Antibody Fv design against an Actinomycetota 4Fe-4S dicluster protein

The binder covers a surface made mostly of loops on a 4Fe-4S dicluster domain-containing protein from Actinomycetota. This surface takes in the N-terminal stretch, a central loop with the short helices beside it, and the C-terminal tail. All structures and binding effects described here are computed, and none has been measured.

Target sequence: MTSKTFLLGRLEISDSCTACGACLWTCHSKALHKGRHKPVFMFERCDFCFACIEVCPRDAIFEVSP

Starting Fv: VH: QVQLQESGPGLVKPSETLSLTCTVSGGSVSSRYYYWGWIRQPPGKGLEWIGSIYYSGNTYYNPSLKSRVTISVDTSKNQFSLKMNSMTAADTAVYYCARLDLYYDYGSRRTAATYFQYWGQGTLVTVSS VL: QSALTQPPSVSGAPGQRVAISCTGSSANIRSGRSMHWYQQLPRTAPKLLIYGKSNRPSGVPDRFSGSQSGTSASLVITGLQPEDEADYFCQSRLRSPGGQVFGTGTKVTVL

Backbone model:
């Protein structure tokens, strides 16, 4: 058996975010929702397609380890 | 141990629709950890990703094929399927189903590993009159 | 035109070292995305050989090793054996949502 972990990472949004909404529109899973400033992730819905990372004009969305 | 097996017709007429099913045993198609994918290989040529499906039903397709491909999952049968419309001779290939593992690998640090862990044996589909 | 380019063929005598490159297009592949490698023996399905740049699944001999810098990766086979004669493909994740791409493939011939 491999020693790889089955833990899924998560995505975070840095303060570079300008709340432009591009990531909300691209998220097919509806895992991103409008927050007061930065969007909020509902990770249970995320399918890890990473469209949000690619569309962010500020590169504010990134992967983090659990 | 997880096993994948393709099933469907080996011969399809030009302009008709290919329909293939992948049966998964030794594991569940309903998992946050996996996509389920279809890949094809024309004889003597390379591997081409067709598309992948998450258990939620979200699908992602190769843009060159997207207009004529549909992938679906049937959790009650533990299966996922491929339909490809408007088949031509250029679509003659071995078609594979495979499990695409979606793991966070601490060794890679900031990048989730996305790789095809288990493959079916493949089924040759010939498009001929 | 493939997002992942490999040499068409490499060859070596038994016991020698061969290396296979996989070069990714930065337009299509985000830097830091892991490359994975598959071995395809004649008339068989591909088999995972290396994942996450350099990890070997259980059962893969340690004469197979992977490395990566940016969007360029290398598979090295040391102590080349006759059974290593196969096609080898790299694979990575595209910038497009959920996208996957295989390299153009490399035939390894054992002389």
């Amino acid at each position: 058996m491999t020693s790889k972990t089955f833990l899924l990472g998560r995505l975070e949004i840095s303060d570079s975010c300008t709340a432009c909404g591009a990531c909300l529109w691209t998220c097919h899973s509806k895992a991103l929702h409008k927050g007061r400033h930065k969007p909020v992730f509902m990770f249970e819905r995320c399918d890890f397609c990473f469209a949000c990372i690619e569309v962010c004009p500020r590169d504010a969305i990134f992967e983090v380890s659990p | 141990q997880v096993q994948l097996q393709e099933s469907g017709p080996g011969l399809v007429k030009p302009s008709e629709t290919l329909s293939l099913t992948c049966t998964v045993s030794g594991g569940s198609v309903s998992s946050r950890y996996y996509y389920w994918g279809w890949i094809r290989q024309p004889p003597g040529k390379g591997l081409e990703w067709i598309g992948s499906i998450y258990y939620s039903g979200n699908t992602y397709y190769n843009p060159s094929l997207k207009s004529r491909v549909t992938i679906s999952v049937d959790t009650s049968k533990n299966q996922f399927s491929l339909k490809m419309n408007s088949m031509t001779a250029a679509d003659t290939a071995v078609y594979y189903c495979a499990r695409l593992d979606l793991y966070y690998d601490y060794g890679s640090r900031r990048t989730a590993a996305t790789y095809f862990q288990y493959w079916g044996q493949g089924t040759l589909v010939t498009v001929s009159s | 035109q493939s997002a992942l380019t490999q040499p068409p063929s490499v060859s070596g005598a038994p016991g020698q070292r061969v290396a296979i490159s996989c070069t990714g297009s930065s337009a299509n592949i985000r830097s830091g995305r892991s490359m994975h490698w598959y071995q395809q023996l004649p008339r068989t399905a591909p088999k995972l050989l290396i994942y996450g740049k350099s990890n070997r699944p259980s059962g893969v001999p340690d004469r197979f090793s992977g490395s990566q810098s940016g969007t360029s990766a290398s598979l090295v086979i040391t102590g080349l054996q006759p059974e290593d004669e196969a096609d080898y493909f790299c694979q990575s994740r595209l910038r497009s949502p959920g996208g996957q791409v295989f390299g153009t493939g490399t035939k390894v011939t054992v002389l």

Binder residues are marked HC (heavy chain) or LC (light chain), and unmarked residues belong to the target. Numbering runs sequentially along each chain. Each candidate is made from, and compared with, the best design so far, called the incumbent.

Mutating HC arginine 32 to lysine, in CDR-H1, leaves predicted binding about the same. The arginine lies against Leu8 and hydrogen-bonds to the backbone of Phe43 and Glu44. Lysine keeps only the Leu8 contact, which suggests that those bonds add little. The starting design remains the incumbent.

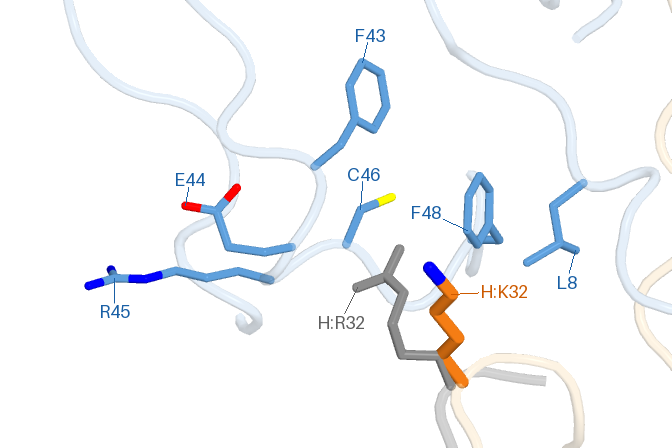
HC arginine 32 to lysine near Leu8, Phe43 and Glu44, with the old side chain gray, the new one orange and target residues blue. Only one of the repeated predictions is pictured each time, with dashes for its possible hydrogen bonds; the description keeps to bonds found in a majority of the models.

With LC arginine 95 to proline, in CDR-L3, predicted binding is weaker. Proline still touches Glu54 but has no charge to sustain the arginine's salt bridge. LC Arg93 also loses its hydrogen bond to the Phe48 backbone, so the rigid ring may disturb the loop as well.

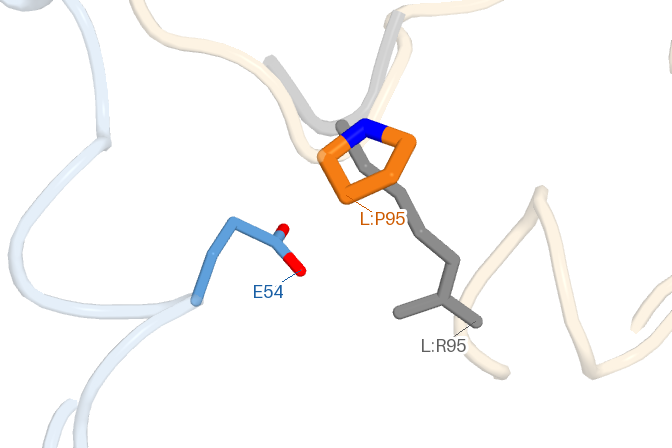
LC arginine 95 to proline, shown with Glu54.

The modelled interface deteriorates sharply when HC tyrosine 54 is changed to glutamine. This CDR-H2 tyrosine rests against Asp47. The candidate cannot be placed reliably on the target, so its contacts offer no explanation for the size of the loss.

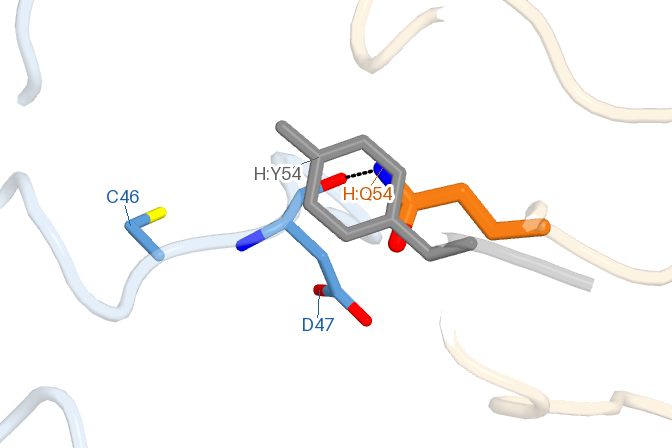
HC tyrosine 54 to glutamine, shown with Cys46 and Asp47.

HC tyrosine 104 to glutamate, in CDR-H3, is computed to be unfavorable. The tyrosine lies along Val64, Ser65 and Pro66 and hydrogen-bonds to the Ser65 backbone. Glutamate finds no lasting partner and the binder shifts, probably because a flexible, charged side chain covers this tail less well than a ring.

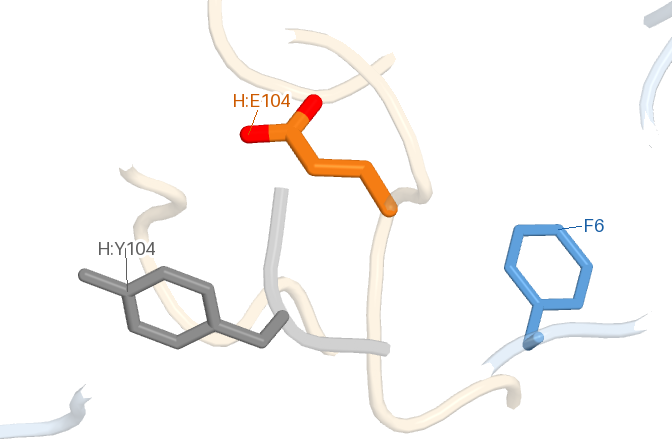
HC tyrosine 104 to glutamate near Phe6, with the incumbent superimposed on the candidate's pose.

Changing LC arginine 95 to isoleucine makes predicted binding weaker. No dependable pose emerges, but a hydrocarbon side chain cannot form the salt bridge with Glu54, which is a plausible cause.

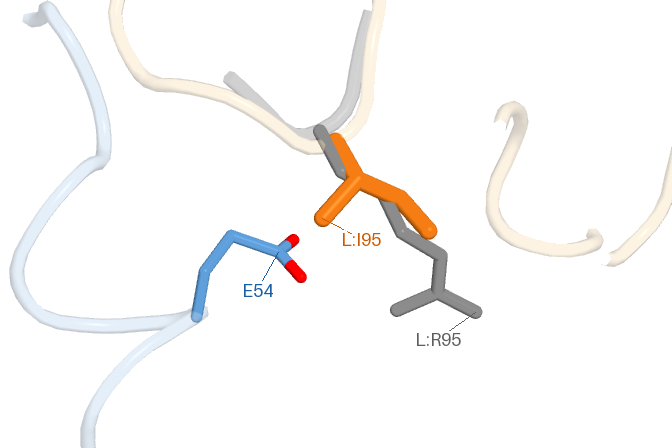
LC arginine 95 to isoleucine beside Glu54, with the candidate superimposed on the incumbent's pose.

For HC tyrosine 35 to tryptophan, in CDR-H1, the modelled interface deteriorates. The tyrosine hydrogen-bonds to both the backbone and the side chain of Asp47. Tryptophan keeps the backbone bond and reaches Cys49, but the binder moves and HC Tyr60 loses its hold on Asp47. The larger ring seems to fit this polar site poorly.

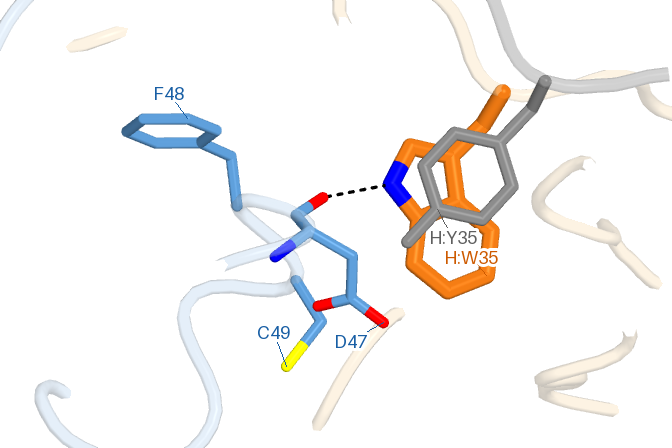
HC tyrosine 35 to tryptophan, shown with Asp47, Phe48 and Cys49.

The mutation of HC tyrosine 35 to leucine is computed to be unfavorable. Leucine has no hydrogen-bonding group on its side chain and only grazes Asp47, while CDR-H3 loses contacts with Lys4, Phe48 and Glu63. Taken with tryptophan, this suggests that tyrosine has both the reach and the polarity the site needs.

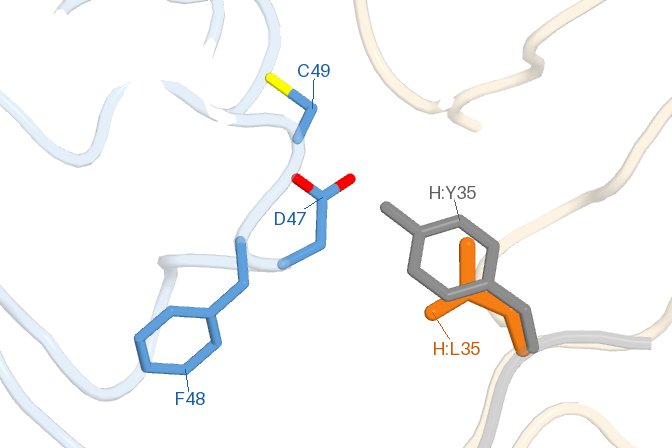
HC tyrosine 35 to leucine, shown with Asp47, Phe48 and Cys49.

Combining HC tyrosine 103 to asparagine with LC proline 97 to isoleucine gives weaker predicted binding. In CDR-H3, the tyrosine covers Lys4 and Phe6, whereas asparagine gives up Lys4 and adds a hydrogen bond to the Phe6 backbone. In CDR-L3, isoleucine loses the proline's contact with Ala51 but gains a backbone hydrogen bond with Cys49. Packing around Asp47 also thins, and the loss cannot be assigned to either mutation alone.

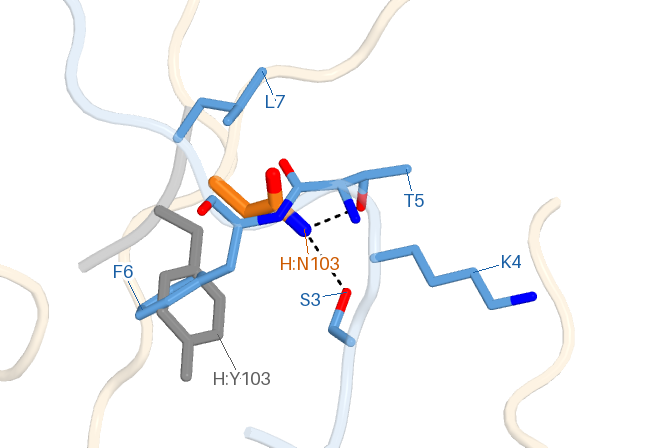
HC tyrosine 103 to asparagine, shown with the target stretch from Ser3 to Leu7.

When HC tyrosine 104 becomes arginine, the modelled interface deteriorates. Arginine leaves the C-terminal tail and merely brushes Leu7, and nearby HC Tyr106 loses Pro66. Since both charges fare worse here, the ring's packing is probably what matters.

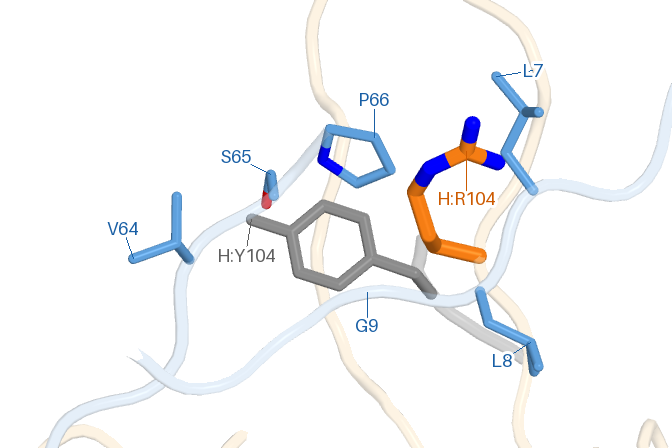
HC tyrosine 104 to arginine, shown with Leu7, Val64, Ser65 and Pro66.

Predicted binding is weaker with LC arginine 95 to asparagine. The pose is too uncertain to interpret, but asparagine, like proline and isoleucine, lacks a long, positive side chain to pair with Glu54. The starting design is still the incumbent.

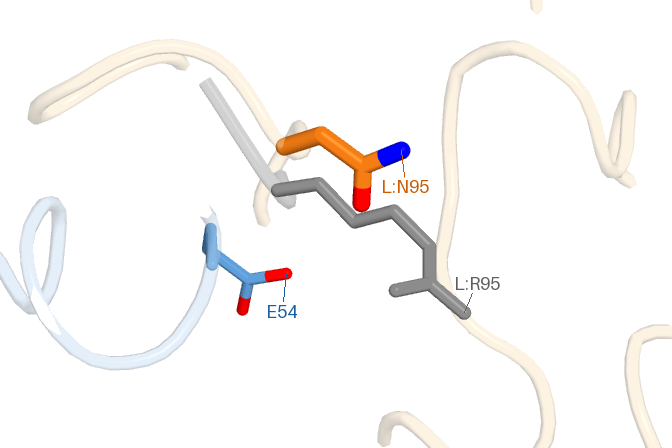
LC arginine 95 to asparagine, shown with Glu54.

Together, HC tyrosine 54 to lysine and LC tyrosine 51 to glutamate are computed to be favorable. The lysine keeps the contact with Asp47 and brings positive charge near it, though without a salt bridge. The glutamate, a framework residue, keeps the tyrosine's packing against Lys4 and adds a salt bridge to it. Better charge matching may outweigh the hydrogen bonds lost from HC Tyr35 to the Asp47 side chain and from HC Asn58 to Ser29. Neither mutation is tested alone, and both carry forward in the new incumbent.

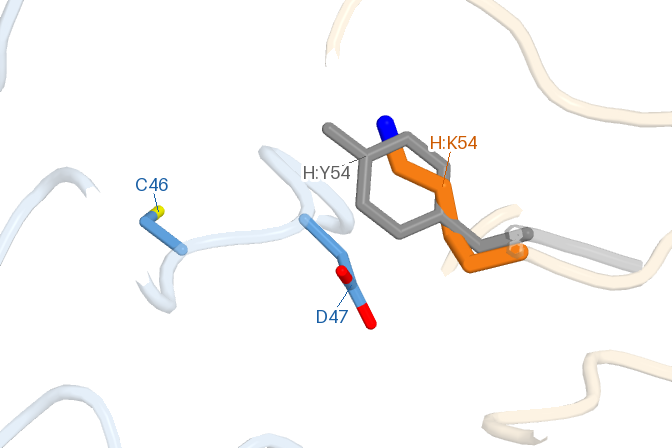
HC tyrosine 54 to lysine, shown with Cys46 and Asp47.

The modelled interface improves with HC alanine 112 to serine, in CDR-H3. In the incumbent, the alanine makes only glancing contact with Phe48, Phe50 and Glu63. Serine settles against Phe50 and hydrogen-bonds to Glu63 through both backbone and side chain. A small hydroxyl donor appears well suited to this carboxylate, and the mutation is kept.

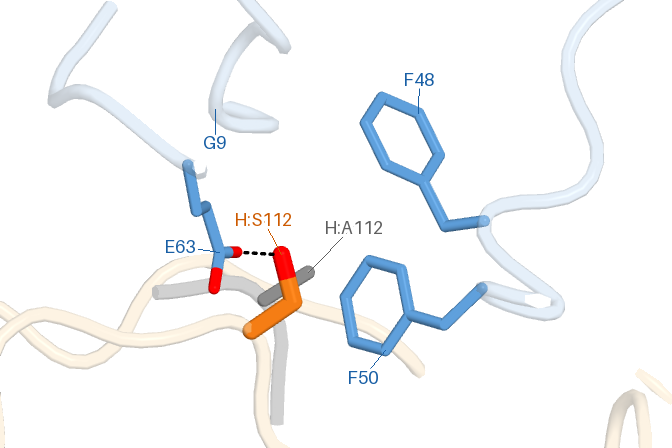
HC alanine 112 to serine, shown with Phe48, Phe50 and Glu63.

Replacing HC tyrosine 115 with aspartate, also in CDR-H3, makes predicted binding stronger. The tyrosine has no persistent target contact in the incumbent, whereas aspartate forms a salt bridge with Lys4. HC Asp101 now pairs with Lys4 too, and HC Tyr103 regains its packing there. An acidic cluster around this lysine probably explains the gain, and the candidate becomes the incumbent.

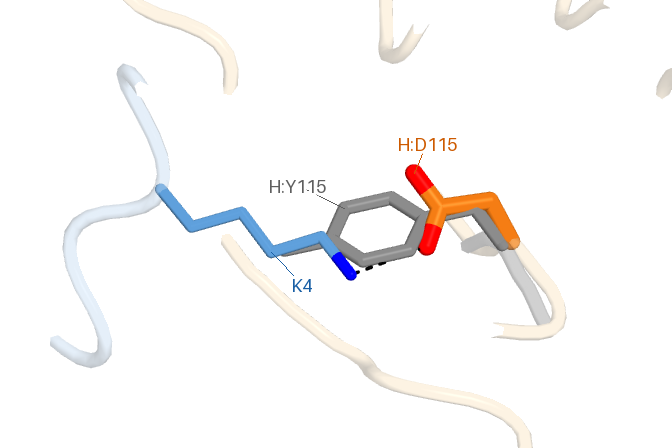
HC tyrosine 115 to aspartate, shown with Lys4.

LC serine 58 to leucine, in CDR-L2, is computed to be roughly neutral. Both side chains only skim Met1, so the added bulk seems to have little to engage. The incumbent stays.

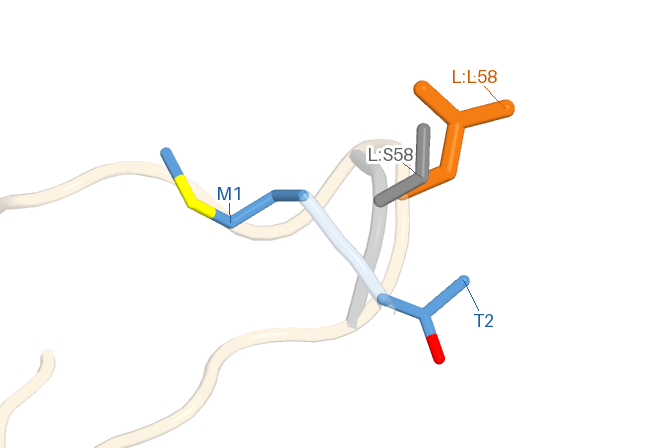
LC serine 58 to leucine, shown with Met1 and Thr2.

With LC asparagine 55 to leucine, in the same loop, predicted binding is essentially unchanged. Leucine turns a faint touch on Ser3 into packing, but a small polar partner probably offers little hydrophobic reward. The mutation is not kept.

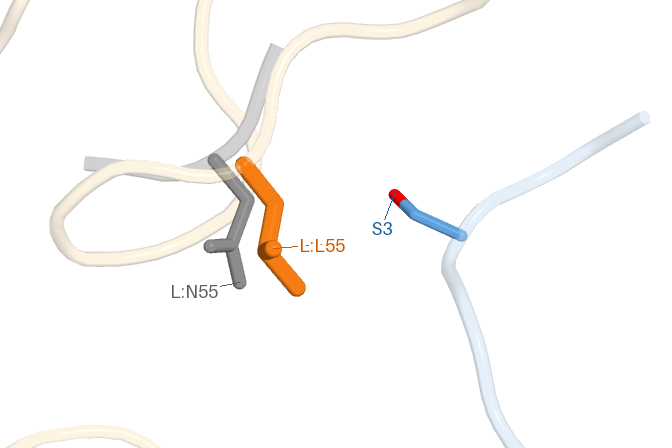
LC asparagine 55 to leucine, shown with Ser3.

Pairing HC arginine 32 to asparagine with HC aspartate 101 to glutamate makes predicted binding weaker. The asparagine loses the hydrogen bond to the Phe43 backbone and hardly reaches Leu8 or Glu44. The glutamate still touches Lys4 but loses the aspartate's salt bridge and its contact with Phe6, although LC Glu51 pairs with Lys4 instead. The earlier tolerance of lysine at HC 32 hints that HC 101 matters more, but this candidate cannot separate the two.

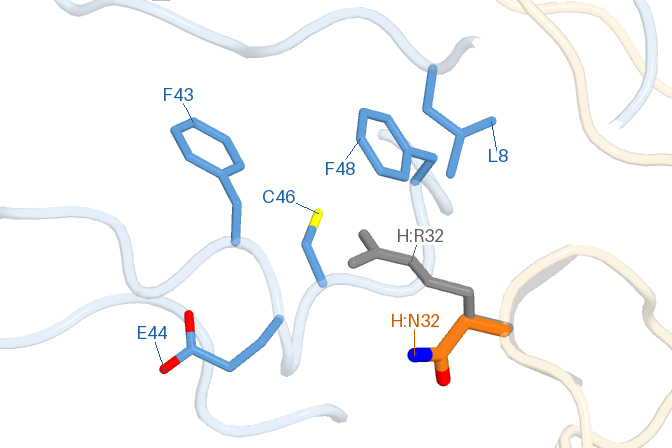
HC arginine 32 to asparagine, shown with Leu8, Phe43 and Glu44.

The best design overall carries HC Lys54, HC Ser112, HC Asp115 and LC Glu51. Its predicted binding is much stronger than that of the starting design, and its interface is modelled with confidence.

Final Fv: VH: QVQLQESGPGLVKPSETLSLTCTVSGGSVSSRYYYWGWIRQPPGKGLEWIGSIKYSGNTYYNPSLKSRVTISVDTSKNQFSLKMNSMTAADTAVYYCARLDLYYDYGSRRTSATDFQYWGQGTLVTVSS VL: QSALTQPPSVSGAPGQRVAISCTGSSANIRSGRSMHWYQQLPRTAPKLLIEGKSNRPSGVPDRFSGSQSGTSASLVITGLQPEDEADYFCQSRLRSPGGQVFGTGTKVTVL

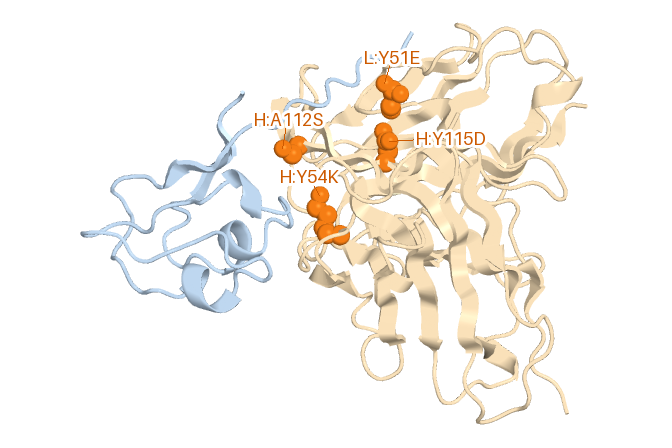
The final complex, with the target pale blue, the binder pale orange and side chains that differ from the start as orange spheres.

The predictions favor a binder that matches this target's charges. Lys4 is best met by acidic side chains, with aspartates at HC 101 and HC 115 forming salt bridges and LC Glu51 alongside. Glu54 calls for arginine at LC 95, and Glu63 for a small hydrogen-bond donor such as serine at HC 112. Asp47 suits tyrosines at HC 35 and HC 60, with lysine at HC 54 supported only in combination with LC Glu51. The C-terminal tail favors tyrosine at HC 104, and HC Tyr103 is probably worth keeping over Lys4 and Phe6.

The changes computed to be unfavorable include neutral residues at LC 95, glutamate or arginine at HC 104, tryptophan or leucine at HC 35, and above all glutamine at HC 54. Adding leucine in CDR-L2 near Met1 or Ser3 brings no predicted benefit.